An aspartate on one strand of the tail tube protein, from an unclassified Caudoviricetes phage, was where the starting antibody Fv gripped its target through both a salt bridge and backbone hydrogen bonds. All the structures and binding outcomes here came from computer prediction, and none was measured.

Target sequence: MAQQRIDINSAGIYQPDSGLTYSFESTYTSDSTRTQDGVGHFTPMFTVEQLGYTATGIPVAEATKILRQIIKGKSFTLHYYSLYYGAWRDDTFYVGKGECEIGTLEDGGETLSSLKFNMTGVNPI

Starting Fv: VH: EVKLHQSGAELVNPGASVKISCKAPGYDILDFAFEWVKQRPGHGLEWIGEILSTNSNINYNEKFKDKATFTADTSSNTAYMQLSSLTSDDSAVYYCAKRGLEYWGQGTTVTVSS VL: DIELTQSPSSMYASLGERVTITCKASQDLGADVNWFQQKPGKSPKTLIYHANNLDDGVPSRFSGSGSGQDYSLIISSLEFEDMGIYYCLQTDDMPRTFGGGTKLELK

The two are predicted to dock like this:
Amino acid sequence: MAQQRIDINSAGIYQPDSGLTYSFESTYTSDSTRTQDGVGHFTPMFTVEQLGYTATGIPVAEATKILRQIIKGKSFTLHYYSLYYGAWRDDTFYVGKGECEIGTLEDGGETLSSLKFNMTGVNPI
Amino acid sequence: EVKLHQSGAELVNPGASVKISCKAPGYDILDFAFEWVKQRPGHGLEWIGEILSTNSNINYNEKFKDKATFTADTSSNTAYMQLSSLTSDDSAVYYCAKRGLEYWGQGTTVTVSS
Amino acid sequence: DIELTQSPSSMYASLGERVTITCKASQDLGADVNWFQQKPGKSPKTLIYHANNLDDGVPSRFSGSGSGQDYSLIISSLEFEDMGIYYCLQTDDMPRTFGGGTKLELK
Repeated sequence: MAQQRIDINSAGIYQPDSGLTYSFESTYTSDSTRTQDGVGHFTPMFTVEQLGYTATGIPVAEATKILRQIIKGKSFTLHYYSLYYGAWRDDTFYVGKGECEIGTLEDGGETLSSLKFNMTGVNPI
Repeated sequence: EVKLHQSGAELVNPGASVKISCKAPGYDILDFAFEWVKQRPGHGLEWIGEILSTNSNINYNEKFKDKATFTADTSSNTAYMQLSSLTSDDSAVYYCAKRGLEYWGQGTTVTVSS
Repeated sequence: DIELTQSPSSMYASLGERVTITCKASQDLGADVNWFQQKPGKSPKTLIYHANNLDDGVPSRFSGSGSGQDYSLIISSLEFEDMGIYYCLQTDDMPRTFGGGTKLELK
């Protein structure tokens, strides 16, 4: 398997060296409820995958490269490992909110203490 | 053991168009992006671009933006590249590949008559 | 576009010889370099990804090294089946670009 690294729009990125979380969120109809005997009656609508990216000590240039791909309401192609599909695959994701902590802002050596953002799948699984 | 199968060789007149198909038996084209590459003697390999068929997310190399058009048909599990306004410079072998150029089709030779 | 300059453009080598092919980039690639082998009449085949990772099924005589702008593909002991053309590819920025290729022939 030639590419076991996460990338965005087929371009290499700084890998999430402090953490990559895999999660999923299912959405149910608003009339899902429990009966008197405690039995849940849930009508599923869809489930999306989410990946949480965390890197520490990332050079600003690398962070800028990532931010230019993921902000301004852009969706992007993510190459990732899906636990649901059991494989590396490509799909469309977007980022709603990200945050960073400033590390060193000295001339010629700018780094962030951290860069953190969650990527949410556009297409349900 | 991924096998990408491309359509056969094409001999075409200048100014015509050609459409190359790329099939991925054993894969769902919704699961990964397809990439396209051009190979000419003396010019090496050139990346044309990529398509992710789930929402037609397409990235063209600017050099080929007015030459190539990518499409995909999920019902037939087939990716396509159309080349338009053909000239002798378009005579080449064209490859489709799975995302990251991991697996390649066998190539499609396009020859533009002079 | 990122330019990749491969050296040499062609070479002759003997069986058992150590072969080194270089790829120099116009900018830092962060090790986002892959190496491919193409035999006559065949599609390219991946050898190395991310500068120094051997792809599945590739013989251990192949290795990659380098960082920044300078990368190398090394064949520790040349075998007859290693004849062909070798390409580097950068995957750091769009568009993806290839080196010019290195033709390896038996002396």

Numbering runs sequentially along each chain, without an antibody numbering scheme. That aspartate was target Asp90, held by heavy Asp31, Ala33 and Arg99. Heavy CDR-H2 lay over the strand residues around target Thr77 and Thr92. Light CDR-L2 met the target's N-terminus, while CDR-L3 reached the loop at target Ser10 to Gly12 and the helix carrying target Lys65. Each round tested one mutation against the template, meaning the best design so far.

Round 1 changed light Asn53 to Glu in CDR-L2, and the takeaway was that predicted binding improved. The asparagine had made no steady contact with the target. The glutamate formed a salt bridge with target Arg5 and a hydrogen bond to the backbone of target Gln3. Extra length and a negative charge probably let an idle position reach the arginine on this N-terminal stretch. Light Glu53 went into the template.

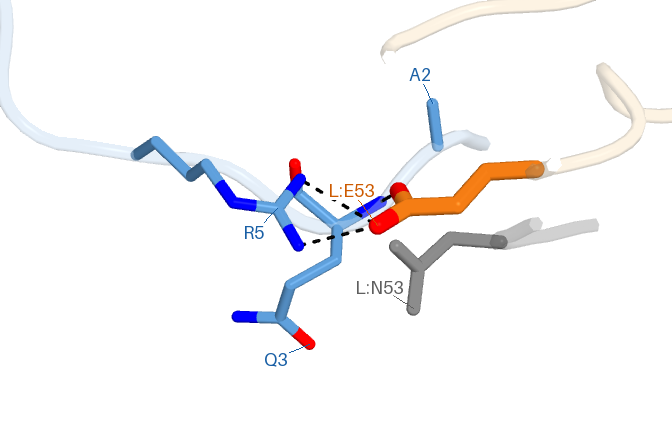
Light Asn53 to Glu beside target Ala2, Gln3 and Arg5, with the old side chain gray, the new one orange and the target's residues blue. These views use one predicted model apiece and draw its polar contacts as dashes; the discussion ignores those that don't recur across predictions.

Round 2 took light Asp32 to Asn in CDR-L1, which was neutral as far as modelled binding went. The aspartate had only grazed target Gly12 and Lys65. The asparagine rested against Gly12, while heavy Leu52 lost its contact with target Thr92. Removing the charge while keeping the shape apparently offered no net gain, and the template stayed as it was.

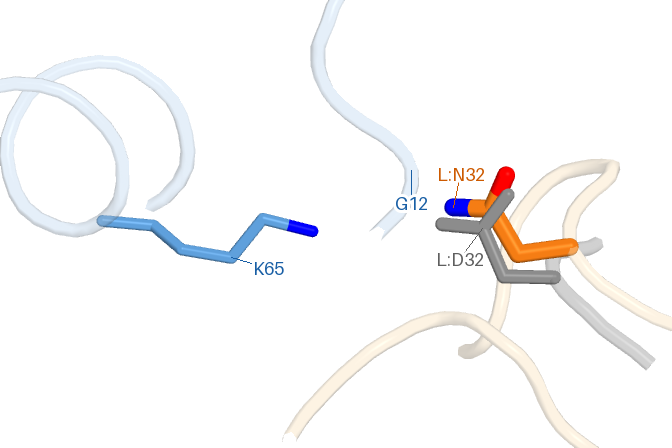
Light Asp32 to Asn, with target Gly12 and Lys65.

Round 3 tried heavy Asn57 to Phe in CDR-H2, and the variant's predicted engagement with the target strengthened. A hydrogen bond to target Thr77 gave way to the ring packing against that same residue. Light Met94 also settled onto target Ser10, though heavy Leu52 came off target Thr92. Threonine has a methyl group as well as a hydroxyl, so covering it may be worth more than an exposed hydrogen bond that competes with water. Heavy Phe57 was carried forward.

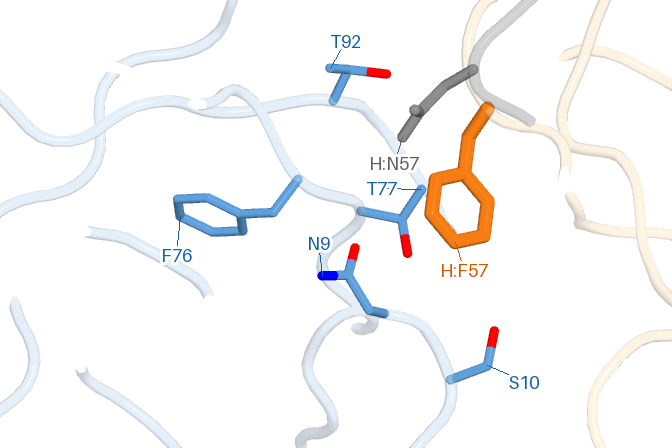
Heavy Asn57 to Phe, with target Asn9, Ser10, Phe76, Thr77 and Thr92.

Round 4 changed heavy Ala33 to Leu in CDR-H1, and computed binding deteriorated. The alanine had made a backbone hydrogen bond to target Asp90, whereas the leucine just leaned on it. Heavy Asp31 lost both its salt bridge to target Arg89 and its backbone bond to Asp90, and heavy Leu52 left target Thr77. New contacts from heavy Leu30 to target Tyr85 and from light Glu53 to target Gln3 did not compensate. The bulkier side chain probably nudged the loop off the strand, and it was not kept.

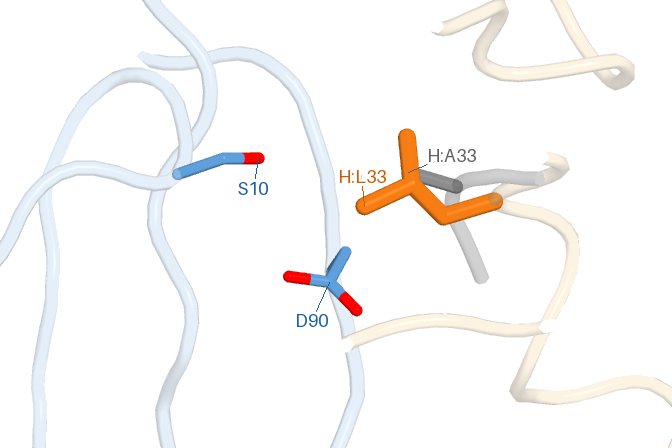
Heavy Ala33 to Leu, with target Ser10 and Asp90.

Round 5 took light Asp92 to Glu in CDR-L3, and for predicted binding this was severely detrimental. The glutamate kept the aspartate's salt bridge and backbone hydrogen bond to target Lys65, but it also came close to target Glu62 on the same helix. That pairing of negative charges may explain the loss, despite gains from heavy Ser56 to target Thr92 and from light Tyr49 to target Gln3. Even a conservative swap can carry a charge too far, so the template kept Asp92.

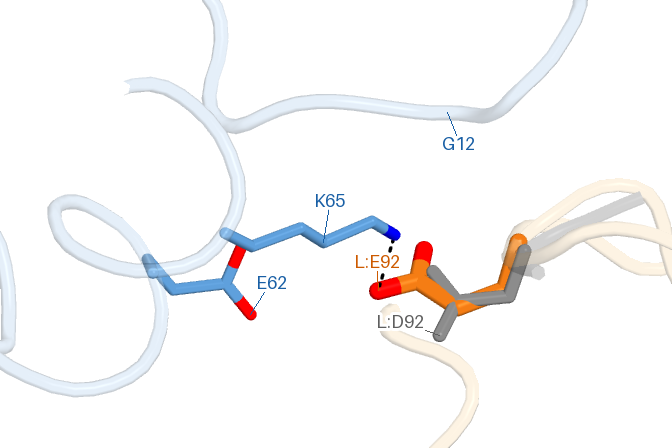
Light Asp92 to Glu, with target Gly12, Glu62 and Lys65.

Round 6 tried light Thr91 to Leu in CDR-L3, and the variant's modelled hold on the target weakened. Both residues made the same backbone-to-backbone hydrogen bond with target Gly12, so the contacts did not explain the drop. The template was unchanged.

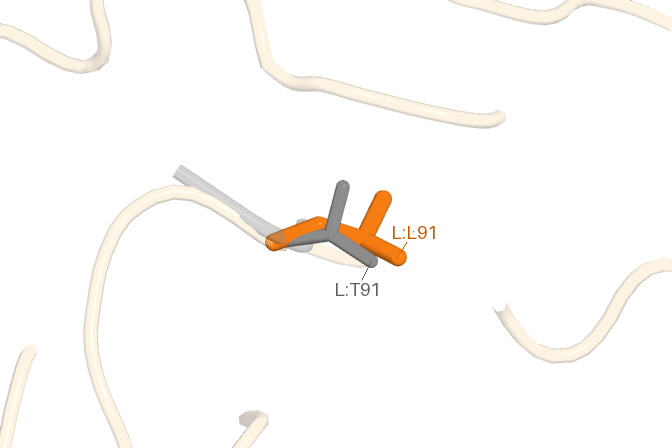
Light Thr91 to Leu, with no target residue near enough to be drawn.

Round 7 changed heavy Phe32 to His in CDR-H1, and the upshot was poorer predicted binding. The phenylalanine had packed against target Arg89, while the histidine only brushed target Trp88 and Asp90. A smaller, more polar ring is probably a worse partner for arginine's long side chain. Phe32 stayed.

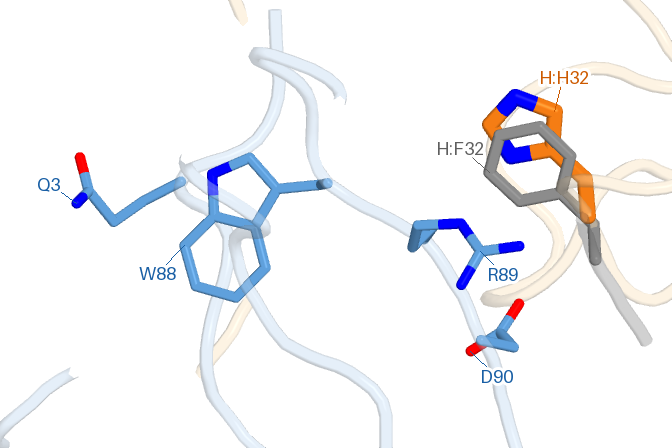
Heavy Phe32 to His, with target Gln3, Trp88, Arg89 and Asp90.

Round 8 took heavy Ala33 to Pro, which was neutral for computed binding. Proline has no backbone NH, and the hydrogen bond to target Asp90 was replaced by packing. Heavy Phe32 gained contact with target His79 and Trp88, while heavy Arg99 stopped packing on Asp90. Leucine had lost the same hydrogen bond, but compact proline left the heavy Asp31 contacts intact, which suggests that size mattered more here than the bond itself. With no gain, Ala33 remained.

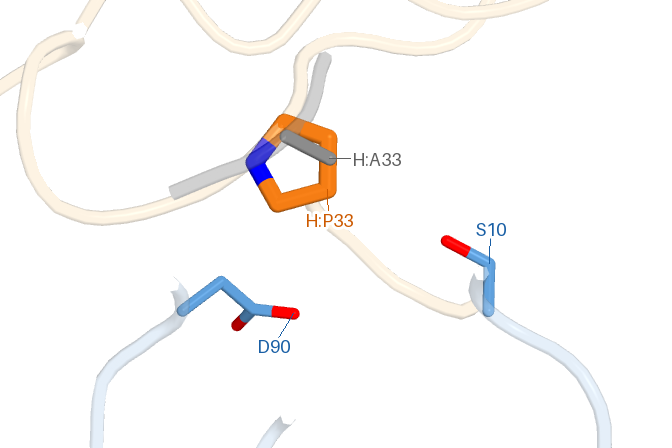
Heavy Ala33 to Pro, with target Ser10 and Asp90.

Round 9 tried heavy Lys98 to Gln in CDR-H3, and predicted engagement with the target faded. Neither residue touched the target steadily. Heavy Glu102 gained a hydrogen bond to the backbone of target Ala2, and heavy Leu52 lost its packing on target Thr77. The lysine may support the neighbouring loops, but the contacts gave no clear cause. The mutation was dropped.

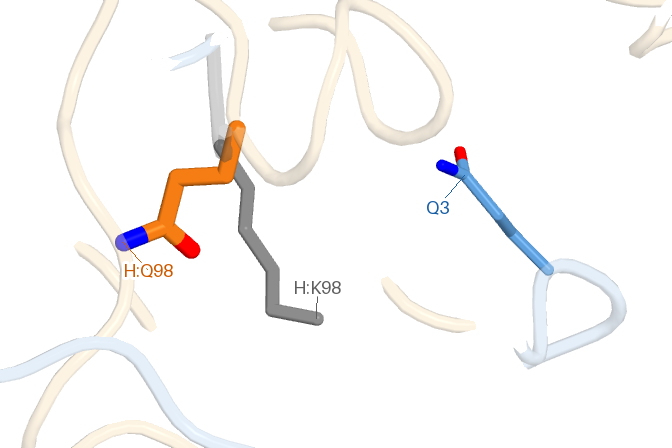
Heavy Lys98 to Gln, with target Gln3.

Round 10 changed light Asp93 to Pro in CDR-L3, and modelled binding deteriorated sharply. The aspartate had hardly touched target Ala11, yet with proline the Fv could not be placed on the target with any confidence. Proline restricts the backbone, so it may have distorted the stretch that presents light Thr91 and Asp92. The template kept Asp93.

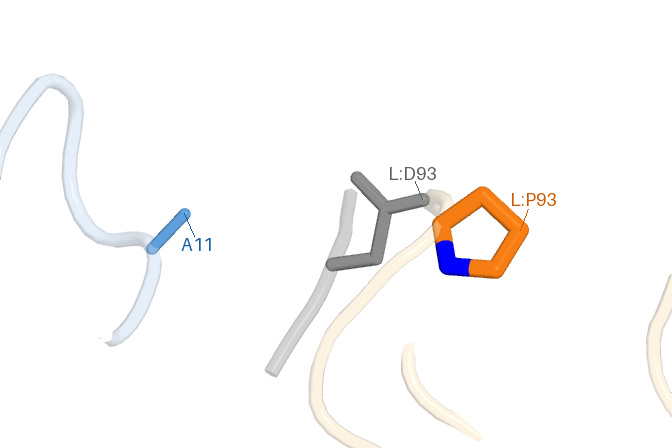
Light Asp93 to Pro, with target Ala11.

Round 11 took heavy Arg99 to Phe in CDR-H3, which was highly detrimental to predicted binding. The arginine had formed salt bridges with target Asp7 and Asp90, hydrogen bonded to target His79, and packed against His79 and Asp90. With phenylalanine, no reliable binding pose emerged. A ring offers neither charge nor hydrogen bond donors, so it presumably left this acidic patch without a partner. Arg99 stayed.

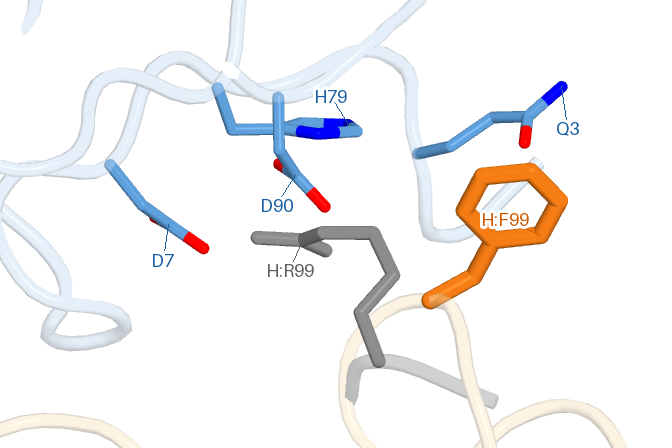
Heavy Arg99 to Phe, with target Gln3, Asp7, His79 and Asp90.

Round 12 tried light Asp92 to Ile, and the variant's computed engagement fell steeply. The backbone hydrogen bond to target Lys65 survived, but the salt bridge was gone. Taken with the glutamate result, this suggests the position needs a negative charge on a short side chain, reaching Lys65 while staying clear of target Glu62. The template did not change.

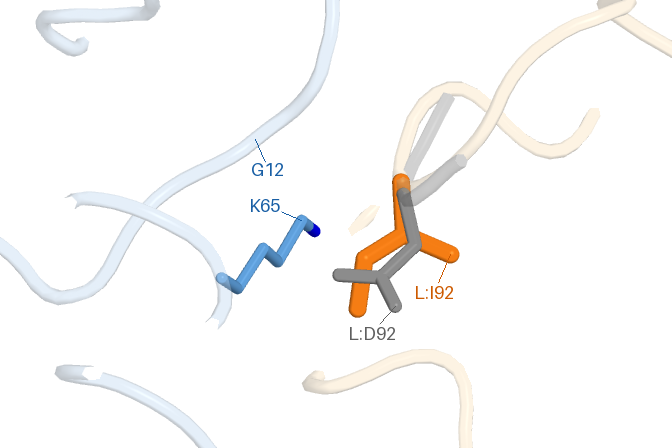
Light Asp92 to Ile, with target Gly12 and Lys65.

Round 13 changed light Asp32 to Ser, and the takeaway was much weaker predicted binding. The aspartate had just brushed target Gly12, and the serine did little more with Gly12 and Lys65. Around it, though, light Thr91 lost its backbone bond to Gly12, light Asp92 lost its backbone bond to Lys65, and light Met94 left target Ser10. Light His50, Thr91 and Arg96 found new contacts with target Gly12, Ala11 and Asn9, respectively. Since asparagine had been tolerated, the likelier problem was lost bulk letting CDR-L3 resettle. Serine was not kept.

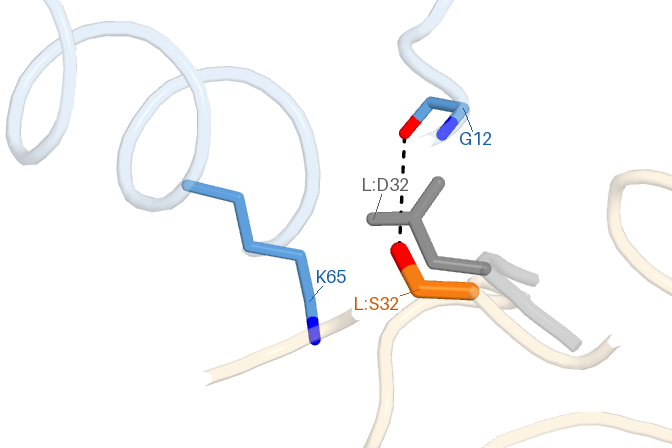
Light Asp32 to Ser, with target Gly12 and Lys65 and the old binder laid onto the new pose.

Round 14 took light Asp32 to Arg, and as far as modelled binding went, this was beneficial. Where the aspartate had skimmed target Gly12, the arginine packed along Gly12 and Ile13, hydrogen bonded to the Ile13 backbone and formed a salt bridge with target Glu62. It also sat near the positive charge of target Lys65, evidently at a bearable cost. Length and charge together probably let it engage both the loop and the helix, which the shorter residues had not managed. Light Arg32 joined the template.

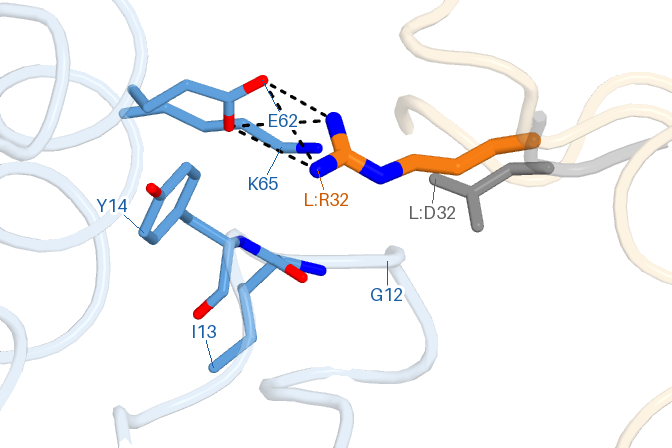
Light Asp32 to Arg, with target Gly12, Ile13, Tyr14, Glu62 and Lys65.

Round 15 tried light Asp93 to Tyr, and predicted engagement with the target dropped heavily. A faint contact with target Ala11 became an equally faint one with target Lys65, and the whole pose shifted. Across the interface, heavy Asp31 and Ala33 lost their backbone bonds to target Asp90, and heavy Phe32 came off target Arg89. As with proline, the damage exceeded anything the aspartate's own contact would suggest, so it may help set how the Fv sits. Asp93 stayed.

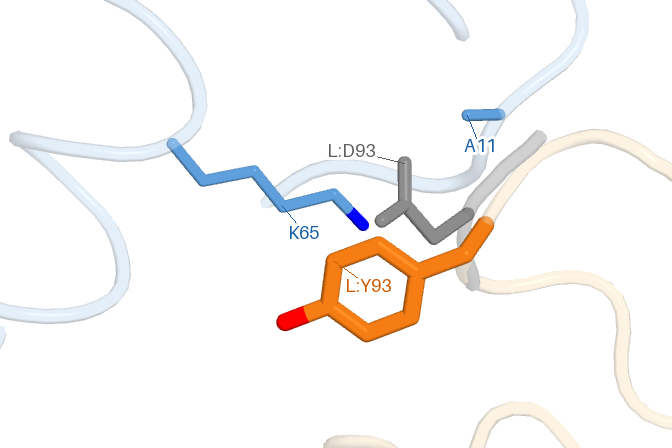
Light Asp93 to Tyr, with target Ala11 and Lys65.

Round 16 changed light Thr91 to Leu again, now with light Arg32 in place, and computed binding held steady. The backbone bond to target Gly12 was again preserved. The same mutation had hurt on the earlier template, so its effect may depend on its surroundings, although the contacts did not show how. The template kept Thr91.

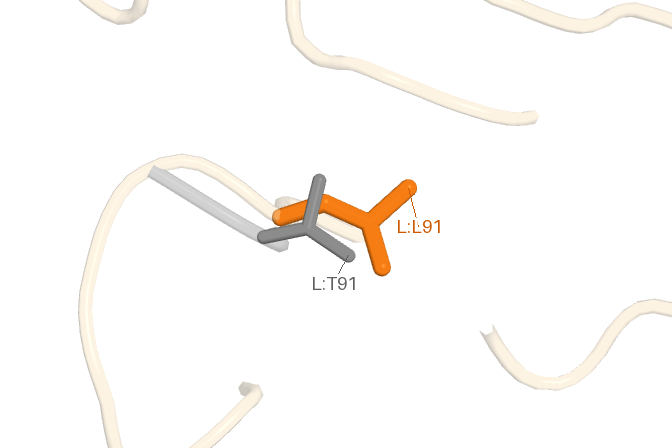
Light Thr91 to Leu on the template carrying light Arg32, with no target residue near enough to be drawn.

The best design overall was the round 14 template, combining light Asn53 to Glu, heavy Asn57 to Phe and light Asp32 to Arg. Its predicted binding was far better than the starting Fv's, though the modelled interface was only moderately confident.

Best design: VH: EVKLHQSGAELVNPGASVKISCKAPGYDILDFAFEWVKQRPGHGLEWIGEILSTNSFINYNEKFKDKATFTADTSSNTAYMQLSSLTSDDSAVYYCAKRGLEYWGQGTTVTVSS VL: DIELTQSPSSMYASLGERVTITCKASQDLGARVNWFQQKPGKSPKTLIYHANELDDGVPSRFSGSGSGQDYSLIISSLEFEDMGIYYCLQTDDMPRTFGGGTKLELK

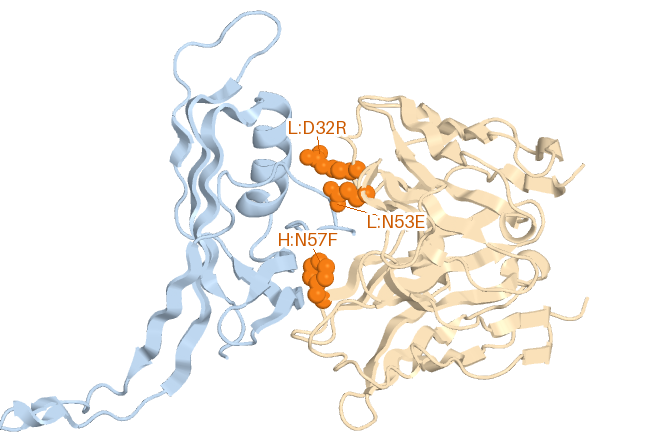
The whole final complex, with the target pale blue, the binder pale orange and the side chains that differ from the start as orange spheres.

For this target, the predictions favored an arginine at heavy 99 to meet target Asp7 and Asp90, and a short acid at light 92 for target Lys65. Along the strands, they favored phenylalanine at heavy 32 against target Arg89, a compact residue at heavy 33 beside Asp90, and an aromatic ring at heavy 57 over target Thr77. The other gains came from long charged side chains at underused positions: glutamate at light 53 for target Arg5, and arginine at light 32 for target Glu62 and the Gly12 to Ile13 loop.

They disfavored bulk at heavy 33, shrinking light 32 to serine, lengthening or neutralizing light 92, and removing the charge at heavy 99. Leucine at light 91 offered nothing. Light Asp93 and heavy Lys98 were best left alone despite making little or no contact with the target.